How can a small protein hold on to a surface where nonpolar groups sit side by side with charges of both signs? That is the problem posed by this site on Pal, the peptidoglycan-associated lipoprotein of Pseudomonadota. A helix and neighboring loops mix leucine, alanine and tyrosine with acidic residues and arginines, and covering a charge without offering it a partner is costly.

The target sequence: MTLKNAPTIAEAFRGTGCILMTGLILATATACARRPVTSAVPDGREAAASATGLAGNTIVASGTALPGTAQDFIVNVGDRVYFDLDSYRISPEAFSRLDAQALWLQQYPQVLVRIEGNADERGTREYNLALGARRAESIRSYLVNRGVPAARIDTISFGKERPIAFGATEDSFAQNRNGHTAIVAGAR

The starting design, a 66-residue minibinder: SYYTEDEYKKWEMVDEVADLLKKGNVEEAEEYFERFFEENGFKEDDGKYDYNFQRDIFEILKKLYA

Here is the predicted structure of the unmutated complex.
């Protein structure tokens, strides 16, 4: 099987606004744009210990993300929901988190997000690219149905190219089957 | 991980329709997609593939490439 003669997904997506491989760069840029407020997502464990070591033994504001910041969203709402294998259905387990995402976005109407759809490594590049895109659309539709204006929500698929867990185990696969609500602008 | 022959067949079908769409052959991609299910069956009729799921995947591919 040779994929060498097919254009890359990036080339195929150039006319589809939010699907460009620059969307991958934008996801990275979103992280960069958040660095000033940074850091330290306080998950309350190793990060706290590190911050204590670096900051002279004080965990400053690590548990008190300012309202309307990206850190507030990540820590107090949650920015990922997960899918079953070969599924783009929003599972009942994700409803409360997506409802909280919608409420947060309505509280901060200037915030723009991109839903990044992801798949685990099983399957071909094209299959997983399409599945990720459909997962992102499912989340977008859910948020729109909860009152977030469609113009504030962009989508992109990374297919299987952006794993967050490594290893050929079901635990890793389940973590990689996700949709990530990334703040791209407008947060404090 | 172990995969069935049917799983490999559906992934190969998706790759083929994607290739056709990239070349601008939308009608040929539709014909290939429908013929796949005529030859291999549907989930609800003891077939091995979920037509509605795969139709949604195909519609996404059309948005991406056509």
């Amino acid at each position: 099987m040779t994929l060498k003669n097919a254009p890359t997904i990036a080339e195929a997506f150039r006319g589809t606004g939010c699907i460009l491989m620059t969307g991958l760069i934008l996801a990275t840029a979103t992280a960069c744009a958040r660095r000033p407020v940074t850091s330290a997502v306080p998950d309350g464990r190793e990060a706290a210990a590190s911050a204590t070591g670096l900051a002279g033994n004080t965990i400053v504001a690590s548990g008190t993300a300012l309202p309307g910041t990206a850190q507030d969203f990540i820590v107090n709402v949650g920015d990922r929901v997960y899918f079953d294998l070969d599924s783009y259905r929003i599972s009942p387990e994700a409803f409360s988190r997506l409802d909280a995402q919608a409420l947060w976005l309505q509280q901060y109407p200037q915030v723009l997000v991109r839903i990044e759809g992801n798949a685990d490594e099983r399957g071909t590049r094209e299959y997983n690219l399409a599945l990720g895109a459909r997962r992102a659309e499912s989340i977008r539709s859910y948020l729109v149905n909860r009152g977030v204006p469609a113009a504030r929500i962009d989508t992109i698929s990374f297919g299987k190219e952006r794993p967050i867990a490594f290893g050929a185990t079901e635990d890793s696969f389940a973590q990689n089957r996700n949709g990530h609500t990334a703040i791209v602008a407008g947060a404090r | 991980s172990y995969y069935t022959e049917d799983e490999y067949k559906k992934w190969e079908m998706v790759d083929e329709v994607a290739d056709l769409l990239k070349k601008g052959n939308v009608e040929e991609a539709e014909e290939y997609f429908e013929r796949f299910f005529e030859e291999n069956g549907f989930k609800e009729d003891d077939g091995k593939y979920d037509y509605n799921f795969q139709r949604d995947i195909f519609e996404i591919l059309k948005k991406l490439y056509a």

All structures and binding changes described here are computational predictions rather than experimental observations. The binder faces Pal mainly with its first and third helices. Each step alters the template, meaning the best design so far, and is compared with it.

## Step 1: positions 60 and 64

What happens with tyrosine in place of Ile60 and lysine in place of Leu64, both in the binder's third helix? The pair is expected to hurt, so the template stays. Ile60 lies against Pal's Ala130 and Arg134, and Leu64 against Pal's Leu129, whereas the variant cannot be placed reliably. Extra bulk or a charge at a nonpolar contact could be responsible.

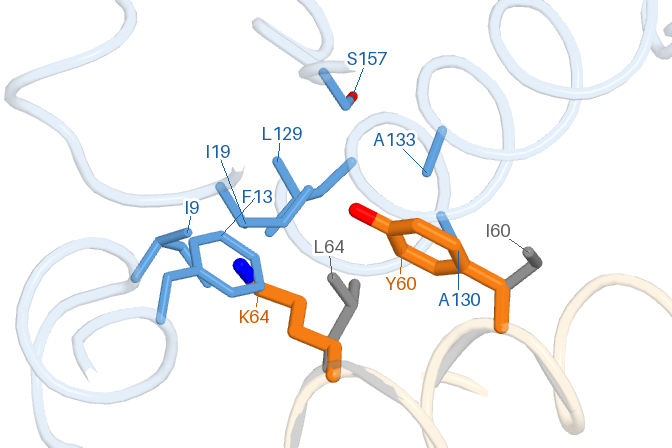
Tyrosine in place of Ile60 and lysine in place of Leu64, overlaid on the earlier pose near Pal's Leu129, Ala130 and Ala133, with old side chains gray, new ones orange and target residues blue. Dashes in these pictures mark polar contacts in a single prediction; only those that persist from model to model count as bonds in the text.

## Step 2: position 22

What does alanine in place of Lys22 do in the binder's first helix? Predicted affinity is lower, and lysine stays. It forms a salt bridge with Pal's Glu126, which alanine cannot do, and the variant has no dependable pose. The charge pair probably helps to position the binder.

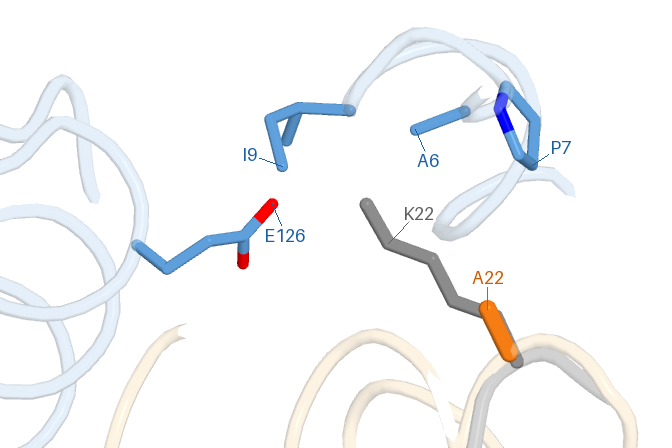
Alanine in place of Lys22, overlaid on the earlier pose near Pal's Glu126.

## Step 3: position 18

How does the binder fare with arginine in place of Ala18, one helical turn earlier? It is expected to be a weaker binder, and the substitution is dropped. Alanine rests against Pal's Glu126; with arginine, the binding arrangement is uncertain. Although the charges are complementary, there may be too little room for a long side chain.

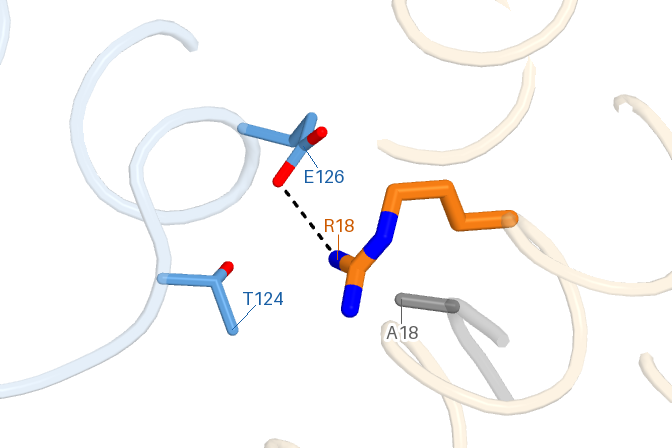
Arginine in place of Ala18, with Pal's Thr124 and Glu126.

## Step 4: positions 14 and 64

What about alanine in place of Val14 and isoleucine in place of Leu64, one on each of the binder's contact helices? Together they are expected to help, and this becomes the template. Valine touches Pal's Glu126 and Tyr127, alanine only Tyr127, while isoleucine keeps leucine's contact with Pal's Leu129. The binder shifts, bringing its Leu61 against Pal's Glu126. The new shapes may seat the helices better, but neither substitution can be credited alone.

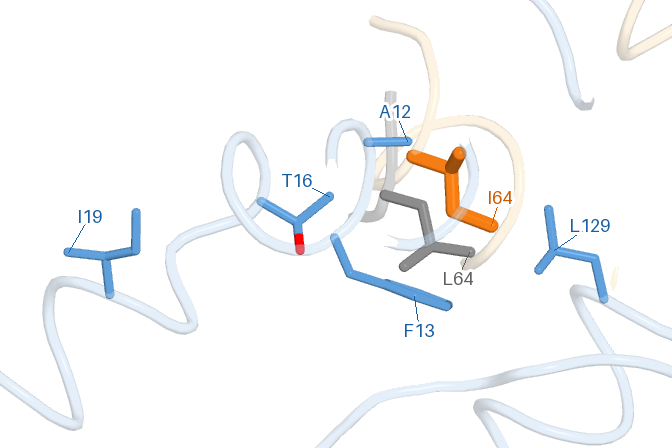
Isoleucine in place of Leu64, with Pal's Phe13, Ile19 and Leu129.

## Step 5: position 53

What comes of histidine in place of Phe53 in the binder's third helix? It is predicted to be harmless but no improvement, so the template stays. Phenylalanine lies against Pal's Asp86, Tyr88, Tyr127 and Leu131. In a shifted pose, histidine touches the first two and hydrogen-bonds to Asp86 and Tyr127, while the binder's Ile57 also reaches Tyr127. These gains seem to offset the lost nonpolar contact.

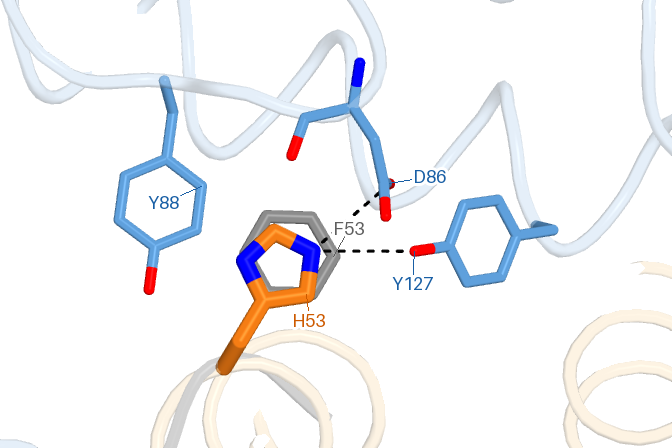
Histidine in place of Phe53, with the old binder overlaid on the new pose beside Pal's Asp86, Tyr88 and Tyr127.

## Step 6: position 53

And glutamate in place of Phe53? Predicted affinity is far lower, and phenylalanine stays. The binder moves, and of the ring's partners on Pal, glutamate keeps only Tyr88. Unlike phenylalanine and histidine, it offers no ring to the tyrosines, and its charge is probably repelled by Pal's Asp86.

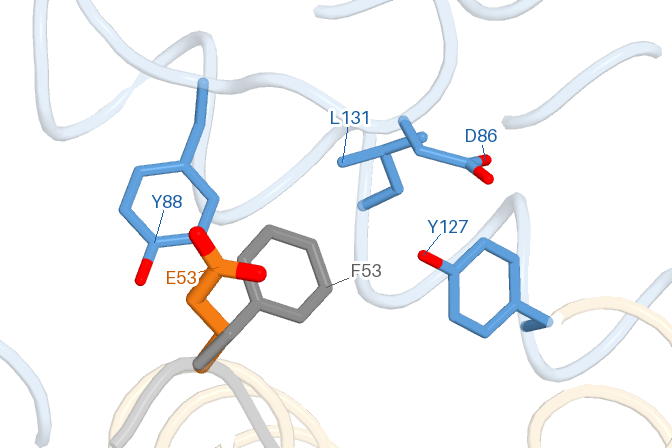
Glutamate in place of Phe53, with Pal's Asp86, Tyr88, Tyr127 and Leu131.

## Step 7: position 11

What is the effect of tyrosine in place of Trp11 in the binder's first helix? Predicted affinity is about the same, and tryptophan is retained. It covers Pal's Arg122, Gly123 and Tyr127. As the pose shifts, tyrosine gives up Arg122 but gains contact and a backbone hydrogen bond with Pal's Thr124, apparently an even trade.

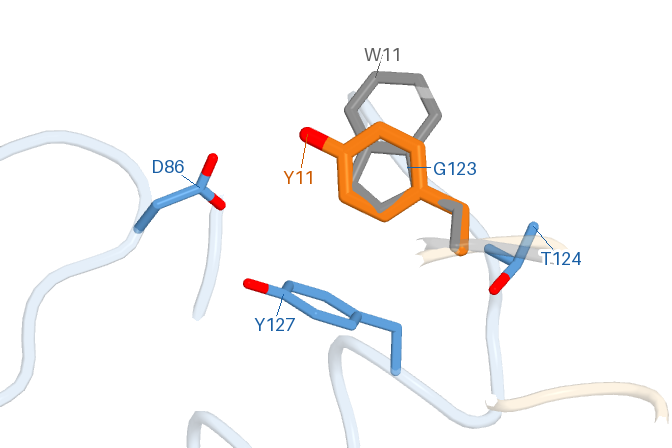
Tyrosine in place of Trp11, with the old binder overlaid on the new pose beside Pal's Gly123, Thr124 and Tyr127.

## Step 8: position 60

What follows from alanine in place of Ile60 in the binder's third helix? This is expected to be a much stronger binder, and it becomes the template. Isoleucine touches Pal's Ala130, Ala133 and Arg134; alanine touches only Ala130. The binder resettles, its Ile57 gaining Pal's Tyr127 and its Leu61 leaving Pal's Glu126. A small side chain may let the helices fit together more comfortably, which would also be consistent with the tyrosine result in step 1. Touching more of the target need not mean fitting it better.

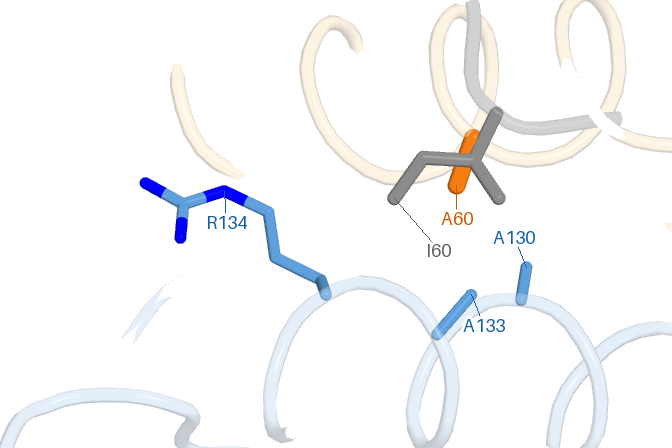
Alanine in place of Ile60, with Pal's Ala130, Ala133 and Arg134.

## Step 9: positions 22 and 47

How does the binder respond to glutamate in place of Lys22 and, in a loop, serine in place of Gly47? The combination is predicted to be harmful and is set aside. The pose shifts, and the salt bridge to Pal's Glu126 disappears, with glutamate finding no lasting partner. Position 47 has none before or after. Given step 2, the loss of lysine is the likelier cause.

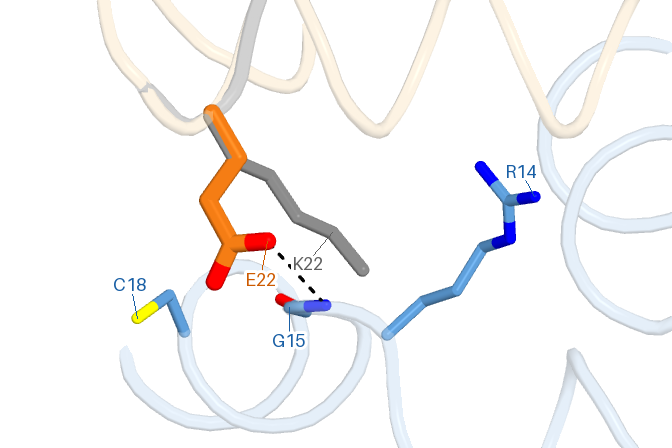
Glutamate in place of Lys22, with the old binder overlaid on the new pose near Pal's Arg14, Gly15 and Cys18.

## Step 10: positions 18 and 65

What if the binder has aspartate in place of Ala18 and, late in its third helix, glutamate in place of Tyr65? This is expected to hurt greatly, so the template stays. Both original residues touch Pal's Glu126, and the tyrosine also hydrogen-bonds to it. No trustworthy pose emerges for the variant. Repulsion between Glu126 and the new acids is plausible, though their shares cannot be separated.

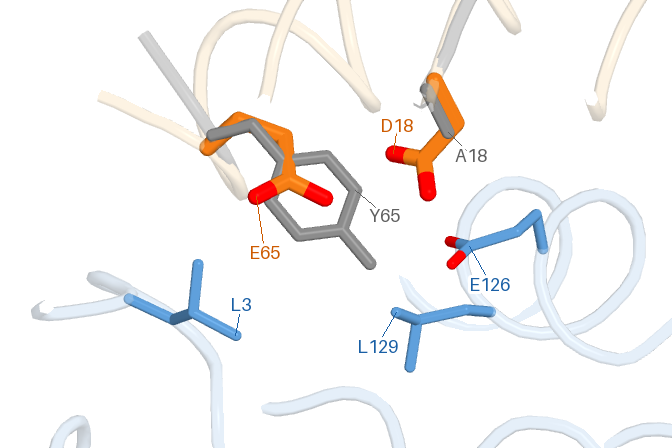
Aspartate in place of Ala18 and glutamate in place of Tyr65, overlaid on the earlier pose near Pal's Glu126 and Leu129.

## Step 11: position 14

What does aspartate in place of Ala14 bring to the binder's first helix? Predicted affinity is lower, and alanine stays. Either residue touches Pal's Tyr127, and the binder's Leu61 regains Pal's Glu126. However, the binder's Lys10 loses its salt bridge to Pal's Asp86 and its contact with Tyr127. The new acid, a turn away, may draw that lysine aside, or may sit poorly near Glu126.

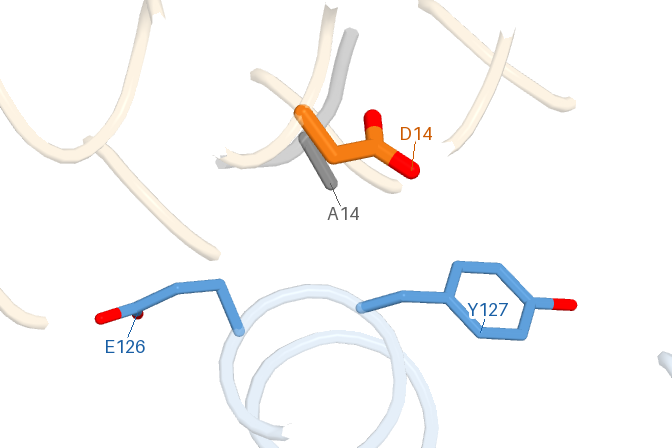
Aspartate in place of Ala14, with Pal's Glu126 and Tyr127.

## Step 12: position 65

How does proline in place of Tyr65 affect the binder? It is predicted to be very harmful and is not kept. Tyrosine leans on Pal's Glu126 and hydrogen-bonds to it, while the variant's placement is unclear. Proline cannot donate that bond and may also distort the end of the helix. Step 10 likewise suggests that the tyrosine matters.

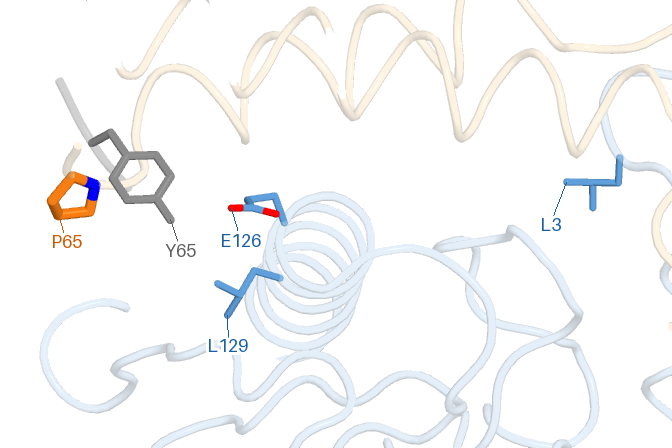
Proline in place of Tyr65, with Pal's Leu3, Glu126 and Leu129.

## Step 13: position 53

Now that the template carries Ala60, what does histidine in place of Phe53 do? Predicted affinity is again essentially unchanged, and phenylalanine stays. With a shift in pose, packing against Pal's Tyr127 and Leu131 gives way to hydrogen bonds with its Asp86 and Tyr127. This partly polar patch appears to accept either ring.

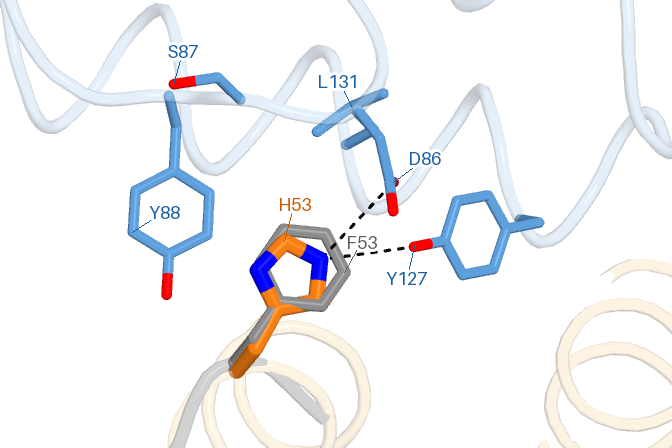
Histidine in place of Phe53, with Pal's Asp86, Tyr88, Tyr127 and Leu131.

## Step 14: position 64

What about glutamine in place of Ile64 in the binder's third helix? The variant is expected to be a far weaker binder and is discarded. The pose moves, but both residues touch Pal's Leu129, so contacts alone do not explain the drop. A polar amide is probably a poor partner for leucine, as the lysine of step 1 may be.

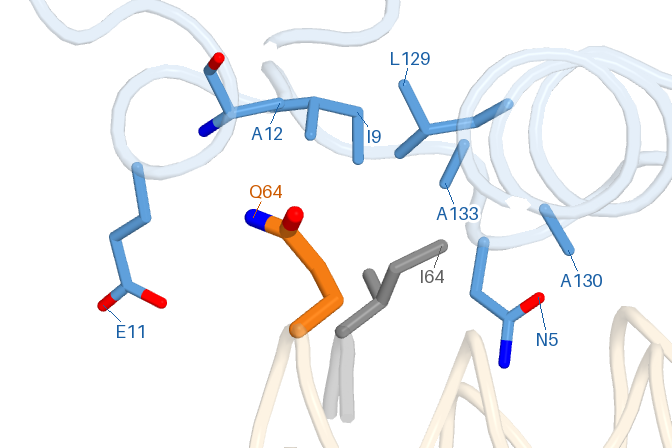
Glutamine in place of Ile64, with Pal's Leu129, Ala130 and Ala133.

## Step 15: positions 10 and 23

What happens with isoleucine in place of Lys10 and glutamate in place of Lys23, both in the binder's first helix? The pair is predicted to be harmless, without benefit, and the template stands. Isoleucine keeps the contact with Pal's Tyr127 but loses the salt bridge to Pal's Asp86; position 23 has no persistent contact either way. In the shifted pose, the binder's Tyr49 touches and hydrogen-bonds to Asp86 and its Ala14 meets Pal's Glu126, perhaps compensating.

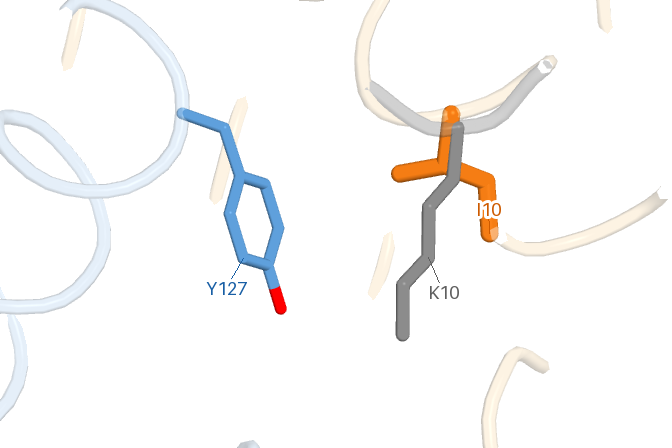
Isoleucine in place of Lys10, with the old binder overlaid on the new pose beside Pal's Tyr127.

## Step 16: position 19

What comes of lysine in place of Asp19 in the binder's first helix? It is expected neither to help nor to hurt, and aspartate stays. Neither residue consistently touches Pal, which probably explains why reversing this charge matters so little.

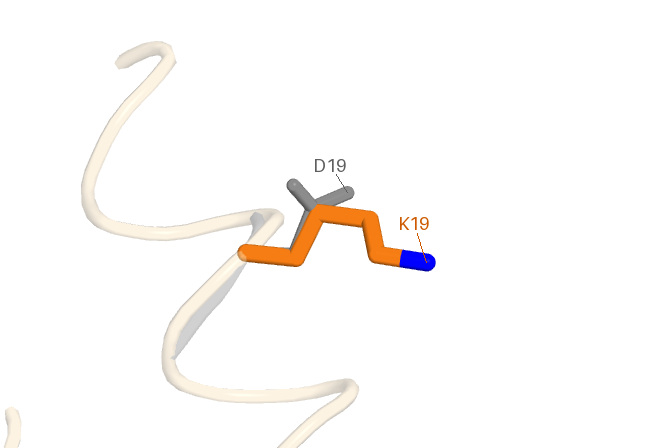
Lysine in place of Asp19, with the old binder overlaid on the new pose and no Pal residue close enough to draw.

## Step 17: positions 3 and 61

How does the binder fare with phenylalanine in place of Tyr3, in a loop, and alanine in place of Leu61, in the third helix? Predicted affinity is lower, and neither is kept. Position 3 loses its hold on Pal's Arg122, and alanine only grazes Pal's Ala130, where leucine rests. As the binder shifts, its Ile57 and Ile64 gain Pal's Tyr88 and Ala133, respectively, while its Phe53 and Asp56 stop packing against Pal's Tyr127 and Arg134. The losses seem to outweigh the gains, and either substitution could be responsible.

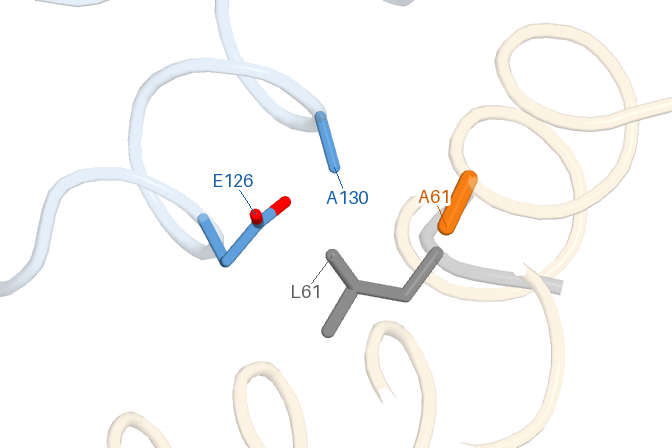
Alanine in place of Leu61, with Pal's Glu126 and Ala130.

## What Pal asks of a binder

The best design is the template from step 8, with alanine in place of Val14, alanine in place of Ile60 and isoleucine in place of Leu64. Its predicted affinity is far higher than that of the starting design, and its interface is modelled with confidence.

Its sequence: SYYTEDEYKKWEMADEVADLLKKGNVEEAEEYFERFFEENGFKEDDGKYDYNFQRDIFEALKKIYA

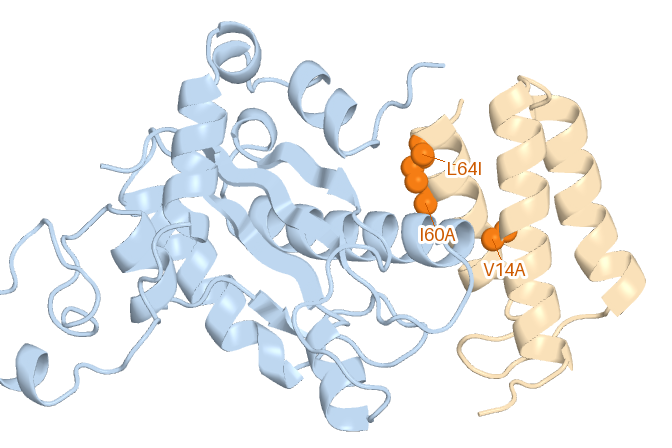
The final complex, with Pal pale blue, the binder pale orange and the side chains that differ from the start as orange spheres.

Along Pal's helix, the predictions favor a well-fitted nonpolar face on the binder: a small residue at 60, Ile57 and Leu61 around the target's Ala130, and a hydrophobic residue at 64 against the target's Leu129. Around Pal's Glu126, they favor lysine at binder position 22, tyrosine at 65, and alanine at 18 and probably 14.

Rings suit binder positions 11 and 53, on either side of Pal's Tyr127, with tryptophan or tyrosine at the first and phenylalanine or histidine at the second. The binder's Asp15 hydrogen-bonds to Pal's Thr124 and its Asp56 engages Pal's Tyr88 and Arg134, though neither is tested by substitution. The salt bridge from the binder's Lys10 appears replaceable.

The predictions argue against giving the binder acidic side chains at 14, 22 or 53, bulk at 18 or 60, a polar residue at 64, or proline at 65.